The target is OGG1 from Arabidopsis thaliana, an N-glycosylase/DNA lyase that removes oxidized guanine from DNA. The site spans several helices and loops, including an asparagine-rich loop and nearby basic side chains. The binder is a nanobody, numbered sequentially along its chain and not by an antibody scheme.

Target sequence: MKRPRPTSQPSISSTVKPPLSPPVTPILKQKLHRTGTPKWFPLKLTHTELTLPLTFPTGQTFRWKKTGAIQYSGTIGPHLVSLRQRPGDDAVSYCVHCSTSPKSAELALLDFLNAEISLAELWSDFSKKDPRFGELARHLRGARVLRQDPLECLIQFLCSSNNNIARITKMVDFVSSLGLHLGDIDGFEFHQFPSLDRLSRVSEEEFRKAGFGYRAKYITGTVNALQAKPGGGNEWLLSLRKVELQEAVAALCTLPGVGPKVAACIALFSLDQHSAIPVDTHVWQIATNYLLPDLAGAKLTPKLHGRVAEAFVSKYGEYAGWAQTLLFIAELPAQKTLLQSFSQPINKLDESAEVNETSCDTLKP

Starting nanobody: QVQLVESGGGLVQPGGSLRLSCAASGFTFSSYEMTWVRQAPGKGPEWIATIGTAGDTMYDDSVKGRFTISRDNAKNTLYLQMTSLKPEDTALYYCAREGYSDFGDYEGFDYRGPGTQVTVSS

Folding the sequences together gives this model.
Amino acid sequence: MKRPRPTSQPSISSTVKPPLSPPVTPILKQKLHRTGTPKWFPLKLTHTELTLPLTFPTGQTFRWKKTGAIQYSGTIGPHLVSLRQRPGDDAVSYCVHCSTSPKSAELALLDFLNAEISLAELWSDFSKKDPRFGELARHLRGARVLRQDPLECLIQFLCSSNNNIARITKMVDFVSSLGLHLGDIDGFEFHQFPSLDRLSRVSEEEFRKAGFGYRAKYITGTVNALQAKPGGGNEWLLSLRKVELQEAVAALCTLPGVGPKVAACIALFSLDQHSAIPVDTHVWQIATNYLLPDLAGAKLTPKLHGRVAEAFVSKYGEYAGWAQTLLFIAELPAQKTLLQSFSQPINKLDESAEVNETSCDTLKP
Amino acid sequence: QVQLVESGGGLVQPGGSLRLSCAASGFTFSSYEMTWVRQAPGKGPEWIATIGTAGDTMYDDSVKGRFTISRDNAKNTLYLQMTSLKPEDTALYYCAREGYSDFGDYEGFDYRGPGTQVTVSS
């Protein structure tokens, strides 16, 4: 049996995003242009390539807000943008509220969305490998994996340790508030994510008073460890885009508060490690229902984490993390309700898992 | 076996106060972060407040300044002191234990109680 080797994407450029610490002066001369009456432009992604409710409120980012019935807003570096998706429209629209330039904002947005990766091609491949994926994908189109800044992603997921999504979101809002305010939309404040230097000026005590609990020590410890990296912590994080997944995960796990699941999240959502599988109890149940049925009823252990990741990669290949993300989204309460409205009596034979929601969105009895 | 049992709900007029309690058993209460969640009819669960193992707290903006979460580790009891109650606070209130993993991974709530009804009506 031929199993493709899990590897980072070979075409990854180390310079896809500018570093947060450019090699030139520490004096920032960044000019920001604010748009008083924002104009909407089509983003050349159809609904089958991008569906906002299947991409943003799904636990891969905590910095994007629903700012209208069909609108989501967030920041990408110095750019504040909104996306909307009108019923019946094929393409997503965007507008720029604040940016260094409108063209740079558009380019940053396309990069953030991984727009060069065709979801149609991936899902065709996954569906050949697993007809059950094909059935789910017909109803849940446009669930993209984002390409986030590595530092931003890392800090967000340090907040996620043993936590719920509402509390994670408030913690991430606090961290965001340390950065430059870019504007307000629908009653939400939006900030450029703080630099590593800015983060280093917040004490553990300040994070504890803000309600971070033991995660305060993880954040301050990680910030200190990154500042100690030769060549700079942002550069060190970016360098992990160029190494094999196992090396990237091992490197990330040297940081305070970063275990295997958090490392896989950072790898998948910010380091172009498309085969990374963030394994938690929810993903474990998906895996035992779909890939490893002989392990149903077993307890999740560190050894079994690796077997879950291997099973996904063996089944779906180099982009297994994208396949896992859709399967995860299919188990969220909103998507379960939608899928049940499409269900036929025959689908009951294929629906094997009634898992809890993602840990951030649900309560267990 | 883990049990969480809420009490203290009832009918109250706008502007009134209530104190909810949650009796915990079957686990080392002091080792877990604890949360209050509410659910109004026809709506999804809404996080209200969390208290950490060192007593640190965080609140949803809709209740900050009106509600106070606290814990008594000697009595294995979680509390929610509610004041300045509004009709929109009407909901089933339940306490929940934050999940824990030795790997530092995040999890949702792993246990919750059956809840206690709070009704704010004139």
């Amino acid at each position: 049996m031929k199993r493709p080797r899990p590897t980072s994407q070979p075409s990854i450029s180390s310079t896809v995003k500018p570093p947060l610490s450019p090699p030139v002066t520490p004096i920032l001369k960044q000019k920001l242009h604010r748009t008083g009456t924002p104009k909407w432009f089509p983003l050349k992604l159809t609904h089958t390539e991008l569906t906002l409710p299947l991409t943003f409120p799904t636990g891969q980012t905590f910095r994007w807000k629903k700012t209208g019935a069909i609108q989501y807003s967030g920041t990408i570096g110095p750019h504040l943008v909104s996306l909307r998706q009108r019923p019946g429209d094929d393409a997503v629209s965007y507008c720029v509220h604040c940016s260094t330039s409108p063209k740079s904002a558009e380019l940053a947005l396309l990069d953030f969305l991984n727009a060069e990766i065709s979801l149609a091609e991936l899902w065709s491949d996954f569906s050949k490998k697993d007809p059950r994926f094909g059935e789910l994908a017909r109803h849940l189109r446009g669930a993209r994996v984002l390409r986030q800044d590595p530092l931003e992603c890392l800090i967000q997921f340090l907040c996620s340790s043993n936590n719920n999504i509402a509390r994670i979101t408030k913690m991430v809002d606090f961290v965001s508030s340390l950065g430059l305010h870019l504007g307000d939309i629908d009653g939400f404040e939006f900030h450029q994510f703080p630099s590593l230097d800015r983060l280093s000026r917040v004490s553990e005590e300040e994070f504890r008073k803000a309600g971070f609990g033991y995660r305060a020590k993880y954040i301050t410890g990680t910030v200190n460890a990154l500042q100690a990296k030769p060549g700079g912590g942002n550069e060190w994080l970016l360098s992990l885009r160029k190494v094999e997944l196992q090396e990237a995960v091992a490197a990330l796990c040297t940081l305070p508060g970063v275990g295997p699941k958090v490392a896989a999240c950072i790898a998948l959502f910010s380091l172009d490690q498309h085969s990374a599988i963030p394994v938690d109890t929810h993903v474990w149940q998906i895996a035992t229902n779909y890939l490893l049925p002989d392990l149903a009823g077993a307890k999740l252990t560190p050894k079994l984490h690796g077997r879950v990741a291997e099973a996904f990669v063996s089944k779906y290949g180099e982009y297994a993390g994208w396949a896992q993300t859709l399967l995860f989204i299919a188990e969220l309460p909103a998507q379960k309700t939608l899928l049940q409205s499409f269900s036929q009596p025959i689908n009951k034979l294929d629906e094997s898992a009634e898992v809890n929601e993602t840990s951030c969105d649900t309560l267990k009895p | 076996q883990v049990q969480l049992v809420e009490s203290g709900g009832g009918l109250v007029q706008p502007g009134g106060s209530l104190r909810l309690s949650c009796a915990a058993s079957g686990f080392t209460f002091s080792s877990y972060e604890m949360t209050w969640v509410r659910q109004a009819p026809g709506k999804g669960p809404e996080w209200i407040a969390t208290i950490g193992t060192a007593g640190d707290t965080m609140y949803d903006d809709s209740v900050k300044g009106r509600f106070t979460i606290s814990r008594d580790n000697a009595k294995n009891t979680l509390y929610l002191q509610m004041t300045s109650l509004k009709p929109e606070d009407t909901a089933l209130y339940y306490c929940a234990r934050e999940g824990y993993s030795d790997f530092g991974d995040y999890e949702g709530f792993d246990y919750r109680g059956p809840g206690t009804q709070v009704t704010v009506s004139s």

Nothing here is measured: the structures and all changes in binding are computed predictions.

In the starting design, which is the first running best, binder Glu33 forms salt bridges with target Arg167 and Arg215, and binder Asp61 forms one with target Lys170. The nanobody's Trp47, Thr50 and Met58 lie against the target helix bearing Arg167 and Lys170, while CDR3 reaches target Asn162, Asn164, Lys261 and Pro302.

## Mutant 1: positions 99, 106 and 109

This mutant combines p.Gly99Asn, p.Tyr106Ser and p.Phe109Asn in CDR3. Beforehand, Gly99 grazes target Asn162, Tyr106 rests on target Lys261, and Phe109 meets target Asn164 and Leu363 while pairing backbones with Lys364.

Predicted affinity falls, and the starting design is kept. The nanobody adopts a different pose, with the Asn99 backbone hydrogen bonding to target Asn162 and Tyr214. Ser106 only brushes target Val279 and His305, and Asn109 has no lasting partner. Losing two aromatic rings probably costs packing, though no substitution is tested alone.

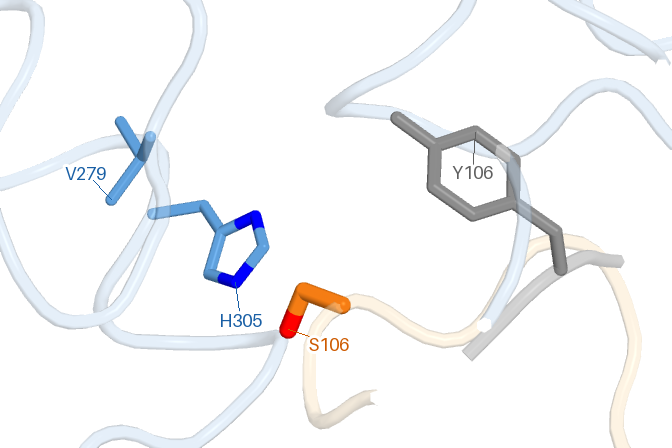
The p.Tyr106Ser substitution near target Val279 and His305, with the old binder laid onto the new pose, the old side chain gray, the new one orange and target residues blue. The close-ups each come from a single predicted structure, whose polar contacts are dashed; only those that persist from model to model count as bonds in the text.

## Mutant 2: positions 98, 100, 104 and 108

CDR3 receives p.Glu98Gln, p.Tyr100His, p.Gly104Ser and p.Gly108Pro. Glu98 hydrogen bonds to target Asn164 and Tyr100 lies on target Asn162, while the two glycines skim the target loop from Ser161 to Asn163.

Predicted affinity rises sharply, making this the running best. Gln98 bonds to the backbone of target Asn162, which His100 hardly reaches. Ser104 sits against target Ser161 and bonds through its backbone to target Lys261, and Pro108 covers target Asn162 and Asn163. Binder Phe103 gains contact with target Asp280, and binder Asp105 adds a backbone bond to Asn162, although it also nears the like charge of Asp280. Proline may stiffen CDR3 in a shape that suits the asparagine loop, but the credit belongs to the set.

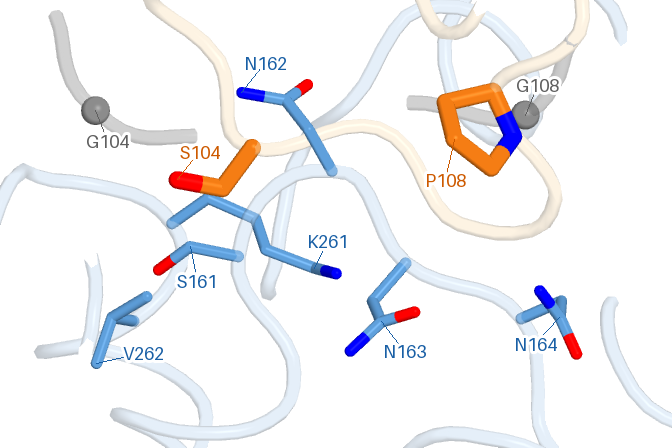
The p.Gly104Ser and p.Gly108Pro substitutions beside target Ser161 to Asn164 and Lys261, with the old binder overlaid on the new pose.

## Mutant 3: position 102

The substitution p.Asp102Glu lengthens a CDR3 side chain that has no stable contact with OGG1.

Predicted affinity holds level, so the running best remains mutant 2. Glu102 reaches target Pro302, and binder Gln98 adds a hydrogen bond to target Asn163. A flexible acid resting on proline probably contributes little.

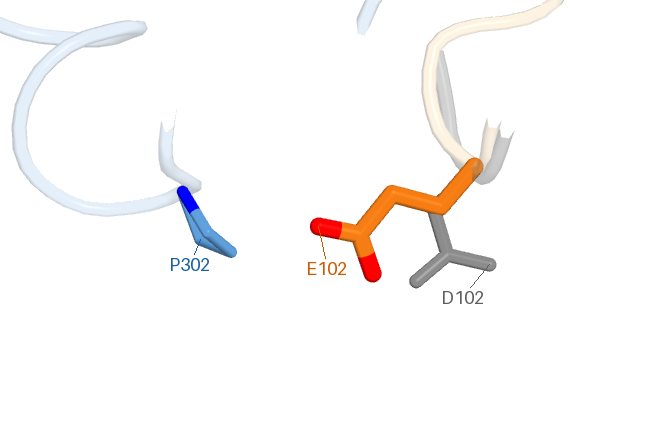
The p.Asp102Glu substitution beside target Pro302.

## Mutant 4: position 101

With p.Ser101Tyr, a large ring replaces a small CDR3 residue whose backbone hydrogen bonds to target Asn162.

The result is a steep fall in predicted affinity, and serine stays. Tyr101 contacts target Ser161, Tyr214, Tyr218 and Gly257 and bonds to the backbones of Gly257 and Gly259. However, the pose shifts: binder Phe103 leaves target Asp280, Leu300 and Thr301, and binder Lys64 approaches the like-charged target Lys170. The ring seems to find room only at the expense of the wider fit.

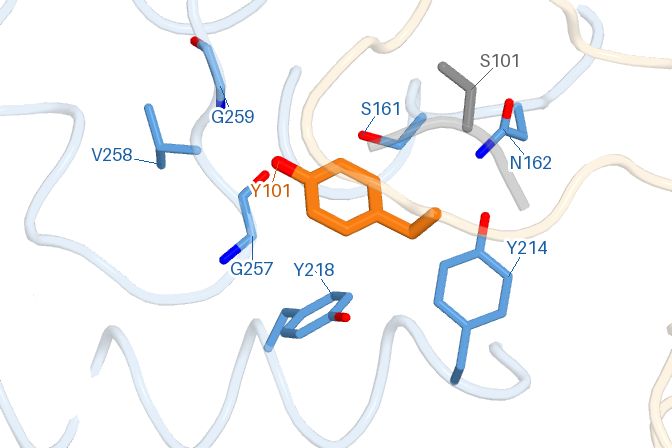
The p.Ser101Tyr substitution among target Ser161, Tyr214, Tyr218 and Gly257 to Gly259, with the old binder overlaid on the new pose.

## Mutant 5: position 103

Here p.Phe103Trp enlarges the CDR3 ring that lies across target Asp280, Leu300, Thr301, Pro302 and His305.

Predicted affinity is essentially unchanged, and the substitution is not kept. Trp103 touches the same residues, suggesting that phenylalanine already covers this patch adequately. A new salt bridge from binder Lys43 to target Glu357 brings no evident benefit.

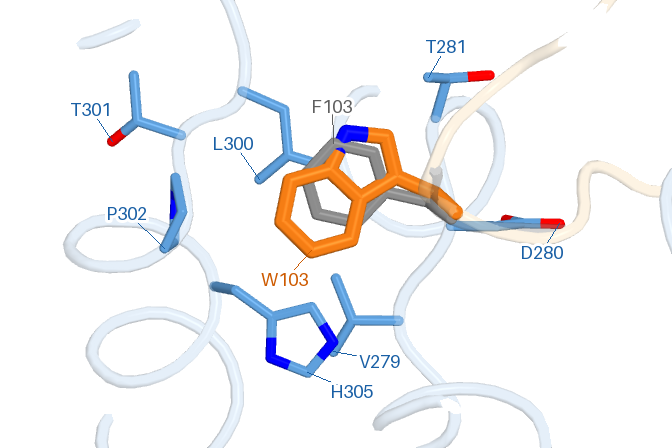
The p.Phe103Trp substitution against target Asp280, Leu300, Thr301, Pro302 and His305.

## Mutant 6: positions 35, 63 and 104

This mutant joins p.Thr35Asn in CDR1, p.Val63Thr in the framework and p.Ser104Gly in CDR3. Of the old residues, only Ser104 consistently engages the target, at Ser161 and Lys261.

Predicted affinity falls, leaving mutant 2 in place. Asn35 grazes target Asn164, Thr63 has no partner, and Gly104 keeps the backbone bond to Lys261. The pose shifts, taking binder Phe103 off target Asp280 and Leu300 and breaking the bond from binder Asp105 to target Thr281. That movement may explain the loss, but this mutant cannot show which substitution causes it.

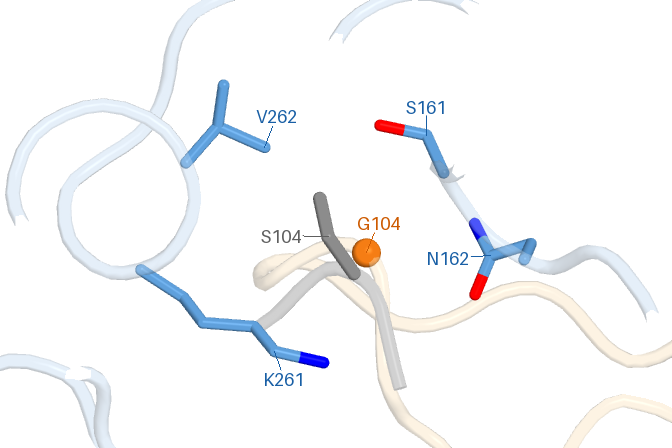
The p.Ser104Gly substitution near target Ser161, Asn162, Lys261 and Val262.

## Mutant 7: positions 100 and 104

Now p.Ser104Gly is paired with p.His100Gln. Ser104 contacts target Ser161 and Lys261, whereas His100 only skims target Asn162.

There is no appreciable change in predicted affinity, and the running best stands. Gln100 remains peripheral, and Gly104 retains the Lys261 bond, which needs no side chain. Serine thus looks dispensable, pointing to position 35, position 63 or the combination as the problem in mutant 6.

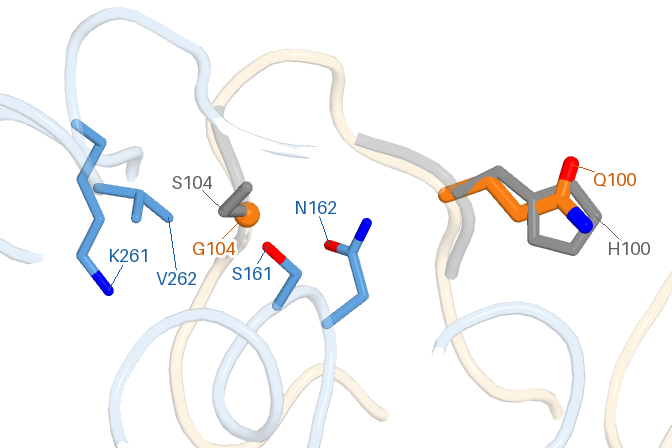
The p.Ser104Gly and p.His100Gln substitutions near target Ser161, Asn162 and Lys261.

## Mutant 8: positions 102 and 111

The substitutions p.Asp102Glu and p.Tyr111Val alter two CDR3 residues without lasting target contacts.

Predicted affinity rises slightly, and both enter the running best. Glu102 again meets target Pro302, Val111 stays off the interface, and binder Tyr106 loses a backbone bond to target Asp280. Since p.Asp102Glu alone is neutral, valine or the pairing may matter, but the contacts do not explain the gain.

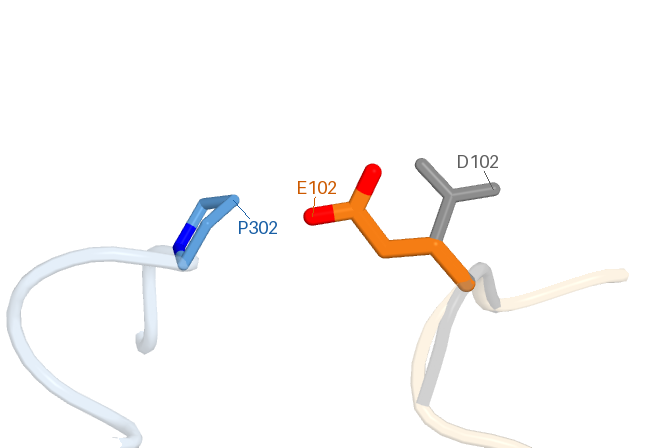
The p.Asp102Glu substitution next to target Pro302.

## Mutant 9: positions 52, 100, 104 and 106

This mutant carries p.Gly52Thr in CDR2 with p.His100Gln, p.Ser104Gly and p.Tyr106Phe. Gly52 has no stable partner, His100 brushes target Asn162, and Ser104 meets target Ser161 and Lys261. Tyr106 now lies among target Phe62, Ile168 and Phe328, with hydrogen bonds to target Gly59 and His282.

Predicted affinity rises, and all four substitutions are carried forward. Thr52 settles on target Gly211 and Gly213, while binder Asp56 moves from those glycines to target Arg208 and Lys209. Phe106 nestles against target Ile165, Ile168 and Phe328, its backbone bonding to Asp280. Gly104 adds a backbone pairing with Asn162, and Gln100 stays marginal.

Because the changes at 100 and 104 are neutral in mutant 7, positions 52 and 106 are the likelier contributors. Threonine plausibly fills space over the glycine loop, and phenylalanine suits nonpolar neighbors.

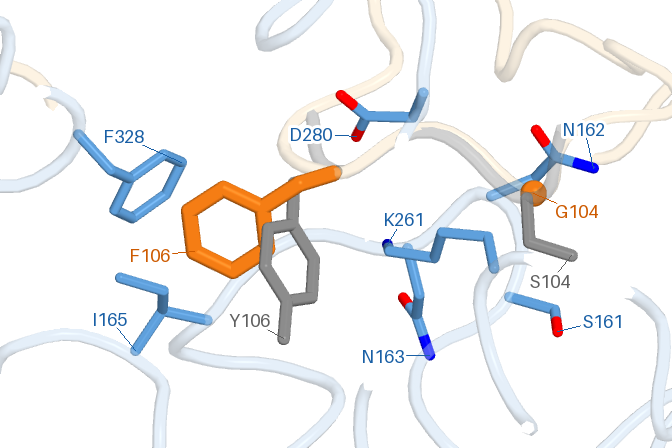
The p.Tyr106Phe and p.Ser104Gly substitutions with target Asn162, Ile165, Lys261, Asp280 and Phe328.

## Mutant 10: positions 63 and 64

In the framework, p.Val63Thr and p.Lys64Glu replace residues that do not consistently touch OGG1.

Predicted affinity stays about where it is, and neither is adopted. Glu64 forms a salt bridge with target Lys170, which also bonds to the backbone of binder Tyr59, while Thr63 remains uninvolved. Lys170 already has a partner in binder Asp61, so another acid may add little.

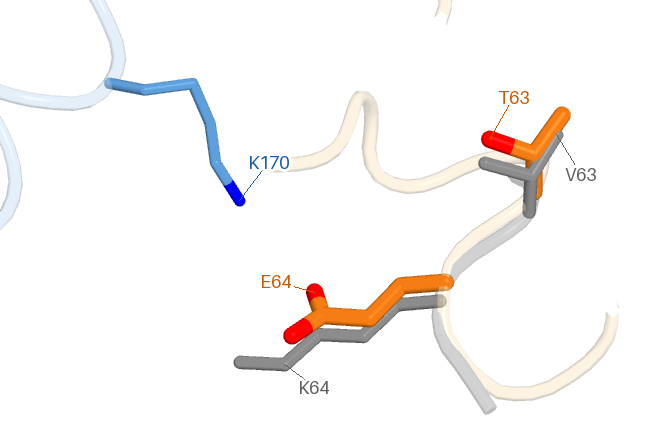
The p.Lys64Glu and p.Val63Thr substitutions with target Lys170.

## Mutant 11: positions 52 and 106

The reversions p.Thr52Gly and p.Phe106Tyr replace the threonine on target Gly211 and Gly213 and the ring against target Ile165, Ile168 and Phe328.

Relative to mutant 9, which remains the running best, predicted affinity falls. Gly52 loses contact, and binder Asp56 returns from target Arg208 and Lys209 to Gly213. Tyr106 meets target Ile165, Phe328 and Leu332 but misses Ile168. This supports the value of the Thr52 and Phe106 pair without separating them.

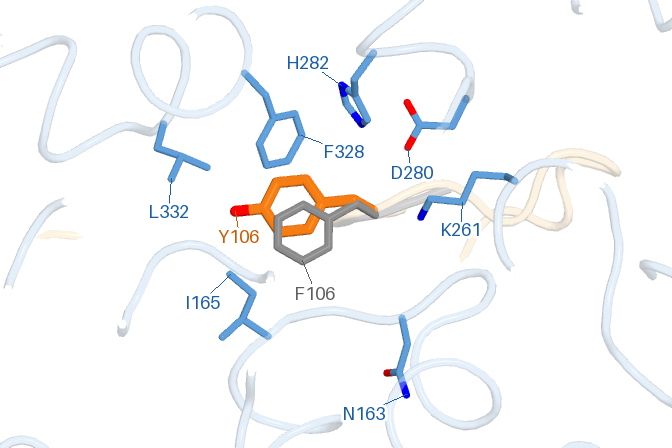
The p.Phe106Tyr substitution among target Ile165, Asp280, His282, Phe328 and Leu332.

## Mutant 12: positions 52, 106 and 111

Here p.Thr52Gly and p.Phe106Tyr are joined by p.Val111Tyr. Thr52 covers the target's glycine loop and Phe106 its nonpolar patch, while Val111 has no partner.

Again predicted affinity falls, and nothing is kept. Neither Gly52 nor Tyr111 engages the target, and Tyr106 has backbone bonds to target Asp280 and His282 but packs only against Phe328. Binder Gly104 also loses its pairing with target Asn162. Reduced packing at 52 and 106 is a plausible cause.

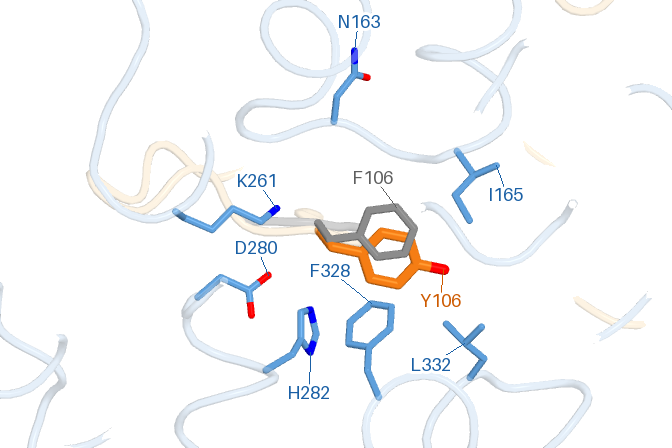
The p.Phe106Tyr substitution shown with target Ile165, Asp280, His282 and Phe328.

## Mutant 13: positions 52, 103 and 111

This mutant combines p.Thr52Gly, p.Phe103Trp and p.Val111Tyr. Thr52 lies on target Gly211 and Gly213, Phe103 spans target Asp280 and Leu300 to Pro302, and Val111 is off the interface.

A fall in predicted affinity leaves the running best unchanged. Trp103 keeps the old contacts and adds target His305, but Gly52 and Tyr111 hold none, and binder Asp56 again leaves target Arg208 and Lys209. With Phe106 retained and tryptophan neutral in mutant 5, losing Thr52 is the leading explanation, though position 111 may contribute.

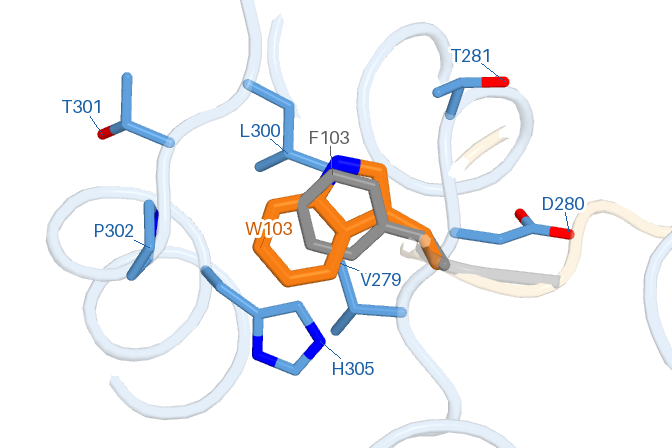
The p.Phe103Trp substitution beside target Asp280, Leu300 to Pro302 and His305.

## Mutant 14: position 106

On its own, p.Phe106Lys puts a charged chain where the ring meets target Ile165, Ile168 and Phe328.

Predicted affinity falls, so phenylalanine stays. Lys106 keeps Phe328 and the backbone bond to target Asp280 but loses both isoleucines, and binder Phe103 parts from target Asp280, Leu300 and Thr301. Lysine probably fits this nonpolar patch poorly and unsettles the neighboring part of CDR3.

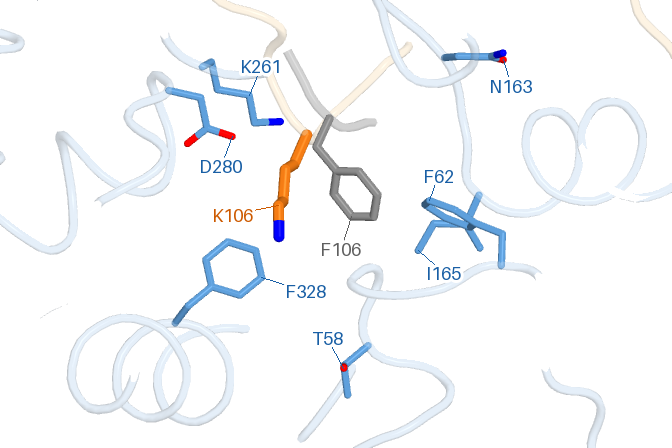
The p.Phe106Lys substitution among target Phe62, Ile165, Asp280 and Phe328.

## The best design and what the predictions favor

Mutant 9 is the best overall, with predicted affinity far above the start and a confidently modelled interface. It carries p.Gly52Thr, p.Glu98Gln, p.Tyr100Gln, p.Asp102Glu, p.Tyr106Phe, p.Gly108Pro and p.Tyr111Val.

Final nanobody: QVQLVESGGGLVQPGGSLRLSCAASGFTFSSYEMTWVRQAPGKGPEWIATITTAGDTMYDDSVKGRFTISRDNAKNTLYLQMTSLKPEDTALYYCARQGQSEFGDFEPFDVRGPGTQVTVSS

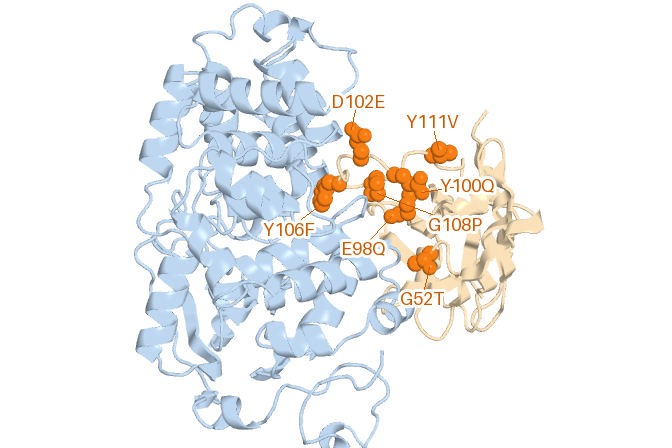
The whole final complex, with OGG1 pale blue, the nanobody pale orange and side chains that differ from the start as orange spheres.

The predictions favor a CDR3 that follows target Asn162 to Asn164 closely, using backbone bonds from binder Ser101, Gly104, Asp105 and Glu107. Binder Gln98 and Pro108 also meet this loop and belong to the set with the large predicted gain. Binder position 103 suits phenylalanine or tryptophan over target Leu300 to Pro302, and 106 suits a nonpolar ring against target Ile165, Ile168 and Phe328.

Outside CDR3, the models appear to prefer binder Thr52 over target Gly211 and Gly213. Binder Glu33 and Asp61 supply acids for the target's basic residues, with Trp47 and Met58 packing alongside, though none of these four is varied.

The predictions argue against a bulky ring at binder position 101, lysine at 106 and probably glycine at 52. Added peripheral salt bridges bring no clear predicted benefit, and every mutant that pulls binder Phe103 off target Asp280 and Leu300 loses predicted affinity, whatever contacts it gains elsewhere.